# Tuning a nanobody against a RelE/StbE toxin

A lysine on a helix of our target, a bacterial addiction module toxin of the RelE/StbE family, offers a binder both a charged tip and a greasy stem. The starting nanobody covers this lysine, the nearby strands and the target's N-terminus.

Target sequence: MPWGVKLKTGAAKAINKLDKPVRDRIKTFLAQLAEQDNPRINGKALQGKLSAYWRYRVGDYRLICQIQDDELIVLVVELGHRKDVYRDKH

Starting nanobody: QVQLQESGGGLVQPGGSLRLSCAASGSISSDDSLGWYRQPPGKQREWVATIIQEDFDIYADSVKGRFAISRDNAKNTVYLQMNDLKPEDTAVYYCNARKGRANSWGQGTQVTVSS

Modelled complex:
Amino acid sequence: MPWGVKLKTGAAKAINKLDKPVRDRIKTFLAQLAEQDNPRINGKALQGKLSAYWRYRVGDYRLICQIQDDELIVLVVELGHRKDVYRDKH
Amino acid sequence: QVQLQESGGGLVQPGGSLRLSCAASGSISSDDSLGWYRQPPGKQREWVATIIQEDFDIYADSVKGRFAISRDNAKNTVYLQMNDLKPEDTAVYYCNARKGRANSWGQGTQVTVSS
């Protein structure tokens, strides 16, 4: 895999609480993301002070990741339902 | 630098099971990614499974539901439980540790699935 994956504790806990089919879909997405030479291709950059962060859509959920080019790491920062994550926190 | 040593390979019948072990020496944190790759005869090395932290495991589609990766941080060891083995699982299996950009590889252990 060209990229490593790391998760913040809160993101890992949130993913592990999902129903198995949804959890598995997110895990598959992260594996596919880490296999790409450029993990930004299917994501959208956040704006302003969050421009180091990228957003990805997986079904009804959204992942916010920090792309760490120096370490070749995709750090999963947050998981949320698409209706709620971006209105309250960003 | 991390040194990795695989064990547990061998000859097994289709439908059988094997458990691979990878002992790590040196500095491995719970945040490092540990994983397994394999190289089938005449093919390129392909990713099999990765465990991140203690309990976030991801798998290649070809092994999902049959293989299980786990780690024992107290023993500094990662495992690959391989169930329902098929002839196409025949390969040299390599342990991998990733710390940032740095990759460390074991020497490999042969798994052969044949009647």
């Amino acid at each position: 895999m060209p990229w490593g994956v790391k998760l913040k504790t809160g993101a890992a806990k949130a993913i592990n609480k999902l129903d198995k089919p949804v959890r598995d879909r997110i895990k598959t997405f992260l594996a596919q993301l880490a296999e790409q030479d450029n993990p930004r291709i299917n994501g959208k950059a956040l704006q302003g002070k969050l421009s180091a962060y990228w957003r990805y859509r997986v079904g009804d959920y959204r992942l916010i990741c920090q792309i760490q080019d120096d370490e070749l790491i995709v750090l999963v920062v947050e998981l949320g339902h698409r209706k709620d994550v971006y209105r309250d926190k960003h | 630098q991390v040194q990795l040593q695989e064990s547990g390979g061998g000859l097994v019948q289709p439908g059988g099971s094997l458990r691979l072990s990878c002992a790590a020496s040196g500095s491995i944190s719970s945040d490092d990614s540990l994983g397994w790759y394999r190289q089938p005869p005449g093919k390129q090395r392909e990713w099999v499974a990765t465990i991140i932290q203690e309990d976030f495991d991801i798998y290649a589609d070809s092994v999902k539901g049959r293989f299980a990766i786990s780690r024992d941080n107290a023993k500094n060891t990662v495992y690959l439980q391989m169930n329902d083995l098929k002839p196409e699982d025949t390969a040299v299996y390599y342990c991998n540790a990733r710390k940032g950009r740095a990759n460390s590889w074991g020497q490999g252990t042969q798994v052969t699935v044949s009647s």

Every structure and binding effect here is a computed estimate, plausible but never measured. Residues are numbered sequentially along each chain, not by an antibody scheme. Each design mutates the incumbent, the best binder so far, usually in its binding loops (CDRs).

## Design 1

Q: Binder Phe56 rests against target Leu7, Ile15, Lys27 and Leu30, Asp57 pairs with target Lys27, and Arg98 hydrogen-bonds to the target backbone at Met1, Pro2 and Leu72. Are Phe56 to Trp, Asp57 to Val and Arg98 to Ala likely to strengthen binding?

A: No, they probably weaken it greatly. No reliable complex emerges. Crowding and lost polar bonds are both plausible, but no single mutation can be blamed.

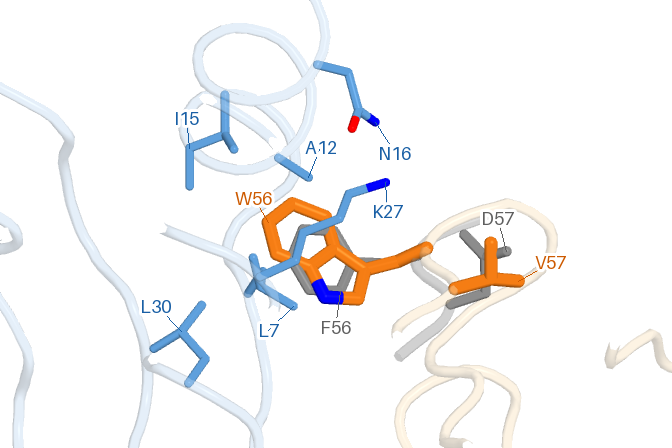
Phe56 to Trp and Asp57 to Val near target Leu7, Ile15 and Lys27, with old side chains gray, new ones orange and target residues blue. Dashes in these pictures mark polar contacts in a single prediction; some don't hold up in repeat predictions, and the text doesn't count them.

## Design 2

Q: Binder Ser33 grazes target Val5, Asp57 pairs with target Lys27, and Gly100 skims target Glu71 and Ile73. Is binding enhanced by Ser33 to Asp, Asp57 to Ala and Gly100 to Asn?

A: No, predicted binding is sharply diminished. The binder's placement becomes uncertain, and removing the salt bridge may be only part of the reason.

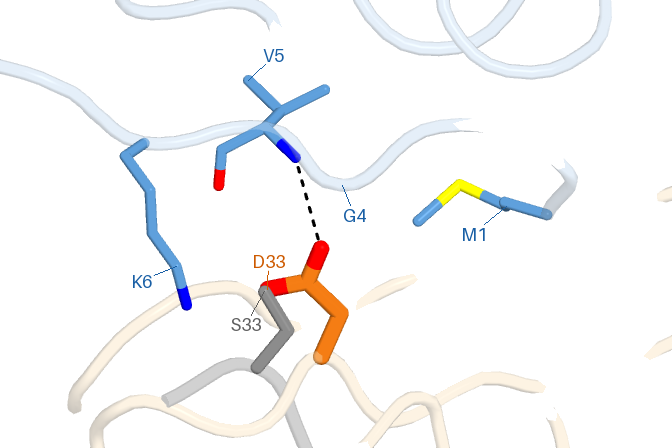
Ser33 to Asp near target Gly4, Val5 and Lys6.

## Design 3

Q: Gly100, in CDR3, only brushes target Glu71 and Ile73. Is Gly100 to Trp predicted to improve on the incumbent?

A: No, it is a large step backward, with no convincing docking. The loop may need glycine's small size or backbone flexibility.

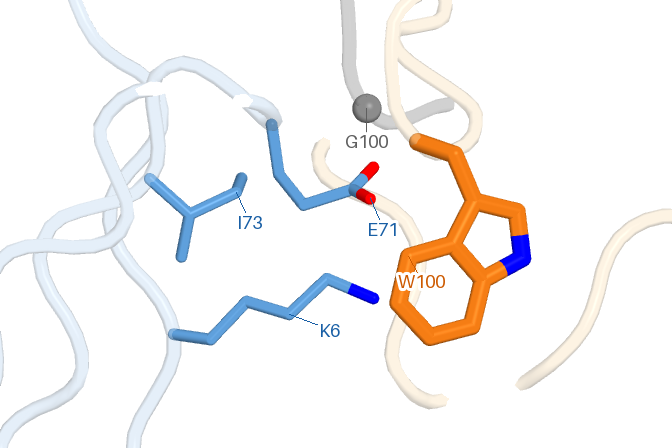
Gly100 to Trp near target Lys6, Glu71 and Ile73.

## Design 4

Q: Asp55, in CDR2, lightly touches target Asn16. Is binding preserved with Asp55 to Arg?

A: No, it is predicted to fall steeply, leaving no dependable complex. So faint a contact hardly explains this, though lysines near target Asn16 might repel arginine.

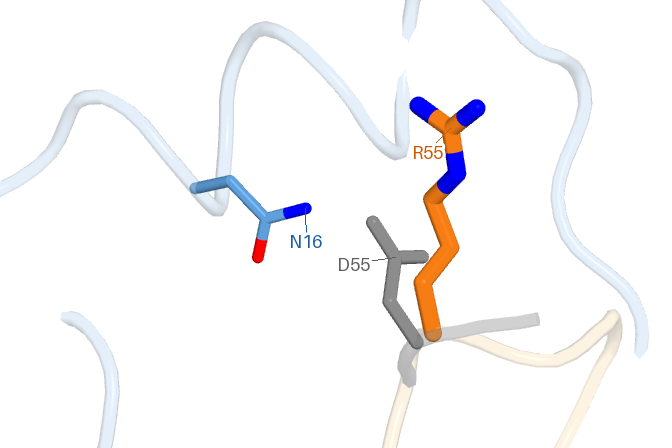
Asp55 to Arg beside target Asn16.

## Design 5

Q: Binder Asp55 grazes target Asn16, while Arg101 lies along target Asp70, Glu71 and Leu72 and hydrogen-bonds to the backbone nearby. Do Asp55 to Asn and Arg101 to Leu make binding tighter or looser?

A: Much looser, in the prediction, with no settled arrangement. Leucine cannot supply arginine's side-chain hydrogen bonds, although either mutation could be responsible.

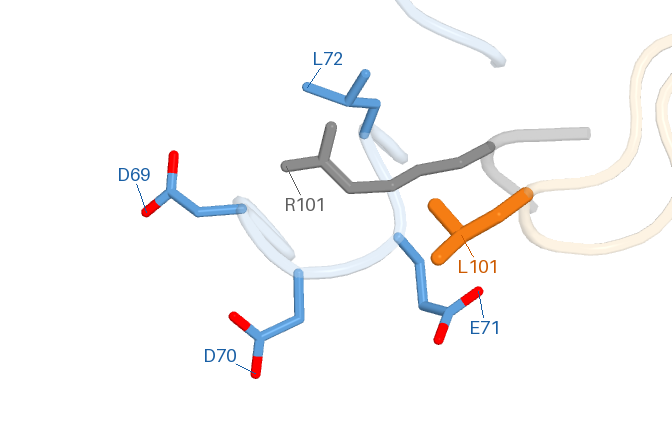
Arg101 to Leu, overlaid on the earlier pose, beside target Asp69 through Leu72.

## Design 6

Q: Gln53, in CDR2, hydrogen-bonds to the backbone of target Leu7. Does Gln53 to Arg undermine what the incumbent does well?

A: No, it is predicted to build on it, and this design becomes the incumbent. Arg53 lies against target Thr9 and hydrogen-bonds to it. Binder Asp32 gains a salt bridge to target Lys6, and binder Asp55 a backbone hydrogen bond with target Asn16. Arginine's longer reach may help the loops settle.

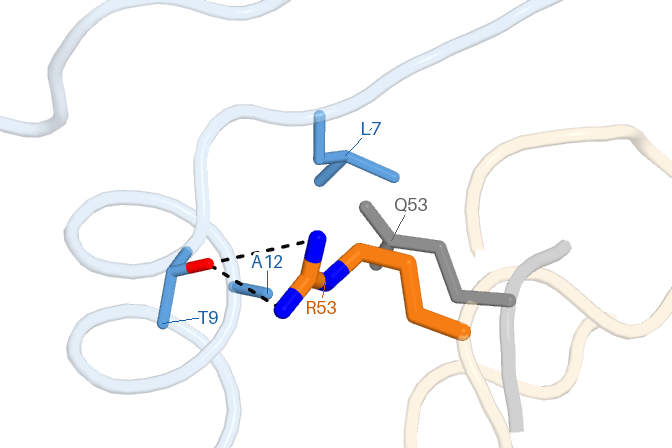
Gln53 to Arg near target Leu7, Thr9 and Ala12.

## Design 7

Q: Binder Asp31 pairs with target Lys6, Phe56 covers the hydrophobic patch around target Leu7, and Ile58 leans on target Lys27. Are Asp31 to Gln, Phe56 to Ser and Ile58 to Val likely to strengthen binding?

A: No, they probably weaken it severely. No trustworthy complex appears, perhaps because a charge pair and much nonpolar surface vanish together.

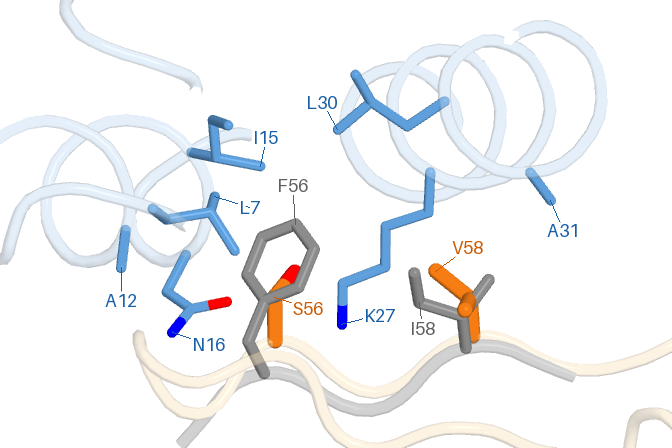
Phe56 to Ser and Ile58 to Val, overlaid on the earlier pose, near target Leu7, Lys27 and Ala31.

## Design 8

Q: Binder Asp31 pairs with target Lys6, Ser33 now bonds to target Val5's backbone, and Phe56 covers the patch. Is binding enhanced by Asp31 to Glu, Ser33 to Asp and Phe56 to Asn?

A: No, computed binding is greatly diminished and the docking is unclear. Polar asparagine should suit the patch poorly, but its effect is not isolated.

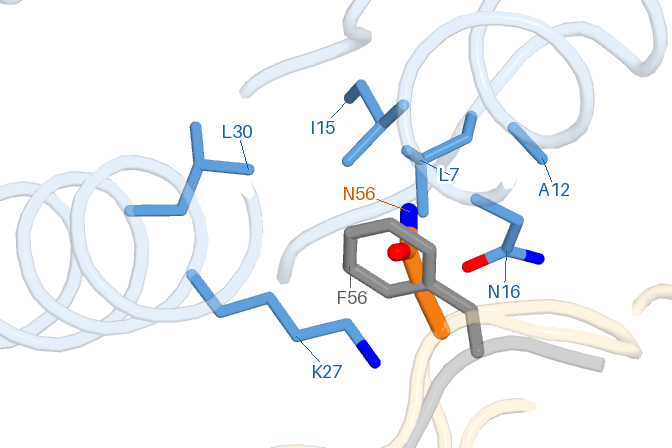
Phe56 to Asn, overlaid on the earlier pose, near target Leu7, Ile15 and Leu30.

## Design 9

Q: Binder Asp31 and Phe56 meet target Lys6 and the patch, respectively. Are Asp31 to Leu and Phe56 to Leu predicted to improve on the incumbent?

A: No, they are a major step backward, without a credible placement. Leucine may underfill the ring's space, or the lost charge may matter.

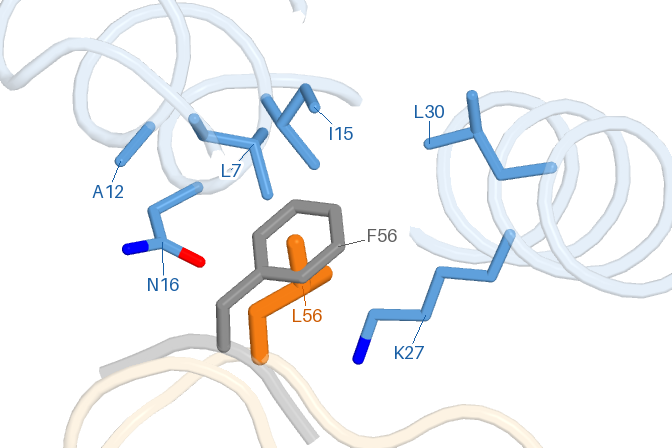
Phe56 to Leu near target Leu7, Ile15 and Leu30.

## Design 10

Q: Binder Phe56 occupies the patch, and Arg98 holds the target from Met1 to Gly4. Is binding preserved with Phe56 to Asp and Arg98 to Thr?

A: No, modelled binding drops heavily, and the complex is unresolved. Burying a charge is costly, and threonine probably cannot reach as arginine does. Either could contribute.

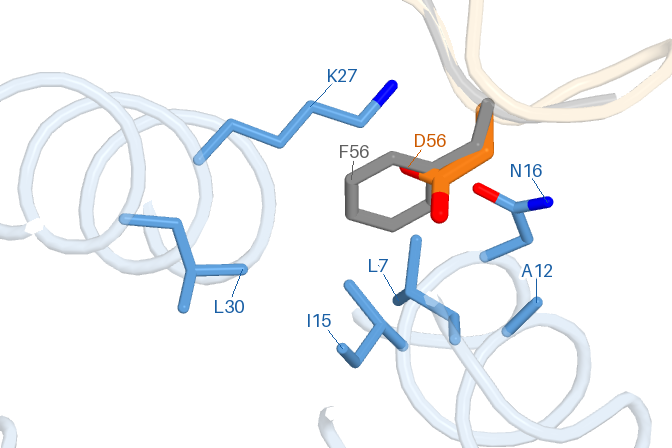
Phe56 to Asp, overlaid on the earlier pose, near target Leu7, Ile15 and Lys27.

## Design 11

Q: Binder Arg101 hydrogen-bonds to the backbone of target Asp69, Asp70 and Glu71. Does the Arg101 to His variant bind more tightly or more loosely than the incumbent?

A: Far more loosely, by prediction. His101 bonds to target Asp70 and Glu71 but loses target Asp69 and Leu72. Binder Asp31 also loses its salt bridge, and Arg98 its bond to target Met1. This acidic turn apparently prefers a long, positive side chain, which also fits Design 5.

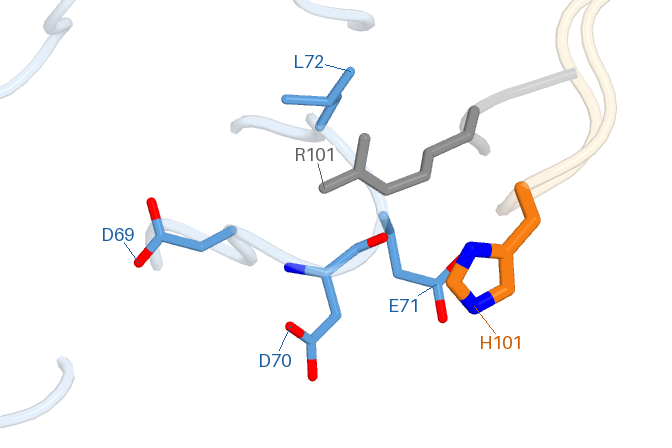
Arg101 to His beside target Asp69 through Leu72.

## Design 12

Q: Binder Asp57 meets target Lys27 through a salt bridge and a backbone hydrogen bond. Does Asp57 to Asn undermine the incumbent?

A: Yes, it undermines predicted binding, though less drastically than the earlier setbacks. The backbone bond survives and the salt bridge goes. Since the side chains are similar in shape, charge is the likely difference.

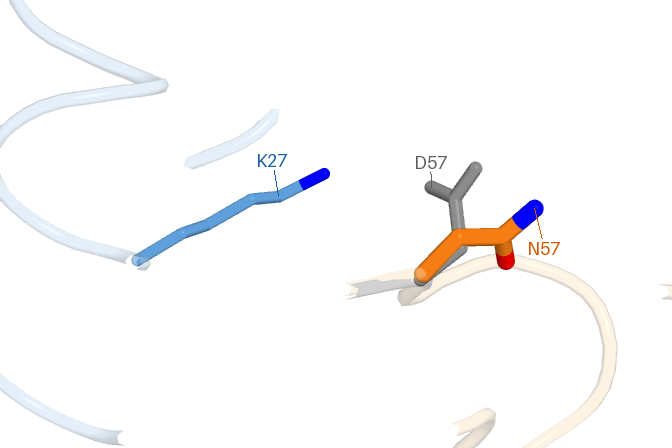
Asp57 to Asn beside target Lys27.

## Design 13

Q: Binder Arg53 hydrogen-bonds to target Thr9. Is Arg53 to Phe likely to strengthen binding?

A: No, it probably weakens it greatly. The ring touches target Leu7 and Ala12, but the Thr9 bond goes, as does binder Asp32's salt bridge. Nonpolar contact seems a poor substitute here.

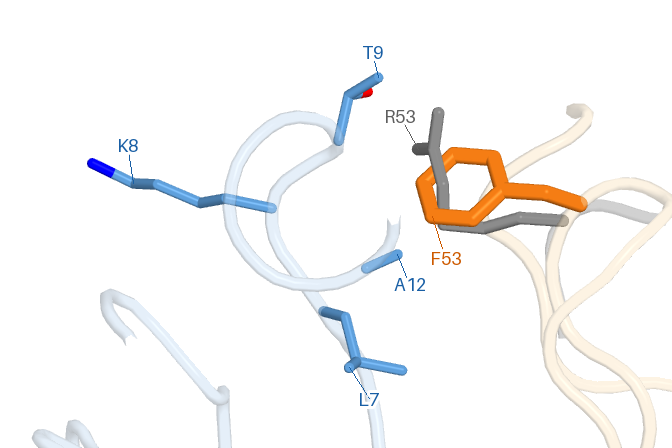
Arg53 to Phe near target Leu7, Thr9 and Ala12.

## Design 14

Q: Binder Ile52 sits against target Val5 and Leu7, and Arg53 against target Thr9. Is binding enhanced by Ile52 to Met and Arg53 to His?

A: No, it is predicted to be diminished. Met52 adds contact with target Lys6, while His53 touches target Thr9 but bonds to target Leu7's backbone, as glutamine does. Binder Asp31 and Asp32 lose their salt bridges to Lys6, which may outweigh the added packing.

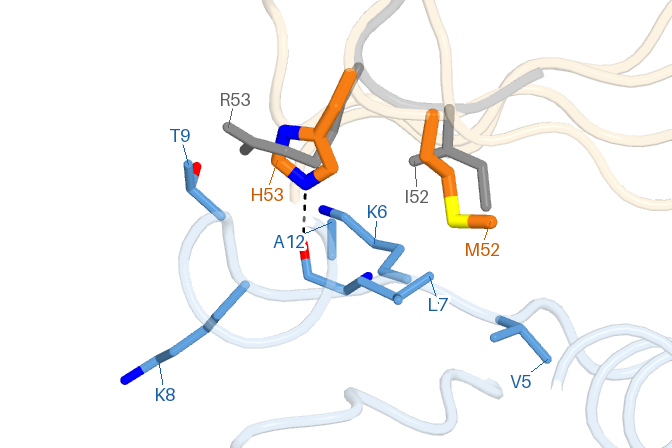
Ile52 to Met and Arg53 to His along target Val5 through Thr9.

## Design 15

Q: Binder Glu54 has no lasting target contact, and Ile58 leans on target Lys27. Are Glu54 to Phe and Ile58 to Leu predicted to improve on the incumbent?

A: Yes, an improvement, and both join Arg53 in the new incumbent. Phe54 finds no consistent partner, and Leu58 stays on Lys27. Binder Asp31 and Asp32 lose their salt bridges, and Ser33 its bond to target Val5. The contacts do not explain this gain.

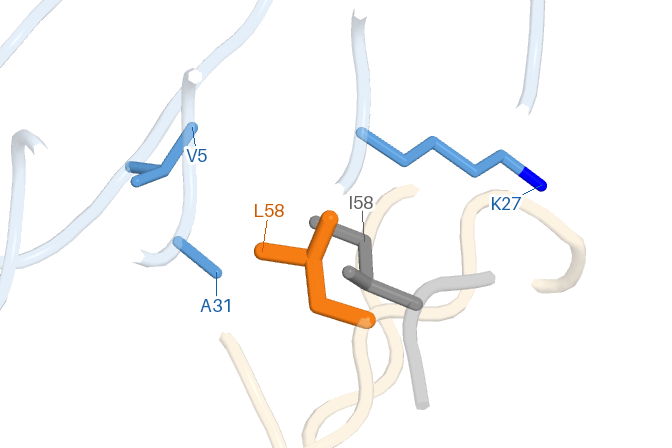
Ile58 to Leu near target Val5, Lys27 and Ala31.

## Design 16

Q: Ser30 in CDR1, and Lys99 and Asn103 in CDR3, lack stable target contacts. Is binding preserved with Ser30 to Glu, Lys99 to Asp and Asn103 to His?

A: Preserved and improved, in the prediction, so all are kept. Asp99 forms a salt bridge with target Lys6, while Glu30 and His103 remain unengaged. Binder Leu58 gains contact with target Val5, but binder Tyr37 and Arg98 lose backbone bonds to target Met1 and Leu72, respectively, and Arg53 loses contact with target Leu7. Turning possible repulsion from Lys6 into attraction is a plausible reason, though Asp99 is not tested alone.

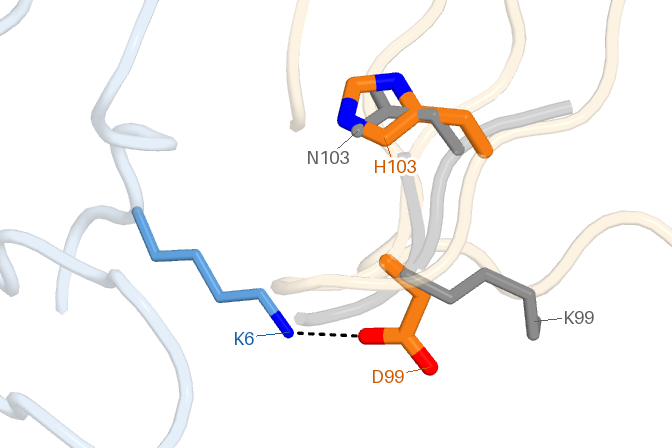
Lys99 to Asp and Asn103 to His, shown with target Lys6.

## What this target wants

Design 16 is the best overall, predicted to bind far better than the start. It carries Glu30, Arg53, Phe54, Leu58, Asp99 and His103.

Final sequence: QVQLQESGGGLVQPGGSLRLSCAASGSISEDDSLGWYRQPPGKQREWVATIIRFDFDLYADSVKGRFAISRDNAKNTVYLQMNDLKPEDTAVYYCNARDGRAHSWGQGTQVTVSS

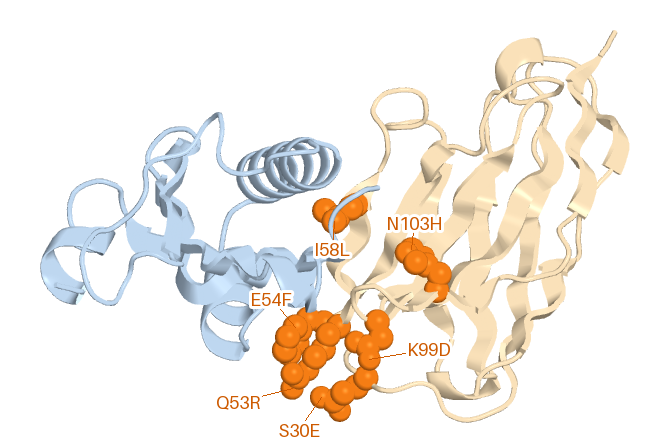
The final complex, with the target pale blue, the binder pale orange and mutated side chains as orange spheres.

The predictions favor a hydrophobic center in CDR2. Binder Phe56 covers target Leu7, Ile15, Lys27 and Leu30, flanked by binder Ile52, Leu58 and framework Trp47. In the final model, binder Phe54 also reaches target Thr9 and Ala12.

Around that center, they favor acids facing lysines: binder Asp57 at target Lys27, and probably Asp99 at target Lys6. They also favor long hydrogen-bond donors, with binder Arg98 at the target's N-terminus and Arg101 at its acidic turn. Arginine fares best of the residues tried at binder position 53, although its Thr9 bond is absent from the final interface.

The predictions argue against tryptophan at binder position 100, arginine at 55, phenylalanine at 53, and removing the charge at 57 or 101. Every design replacing Phe56 also fares much worse, though always alongside other mutations, so keeping that ring is the cautious choice.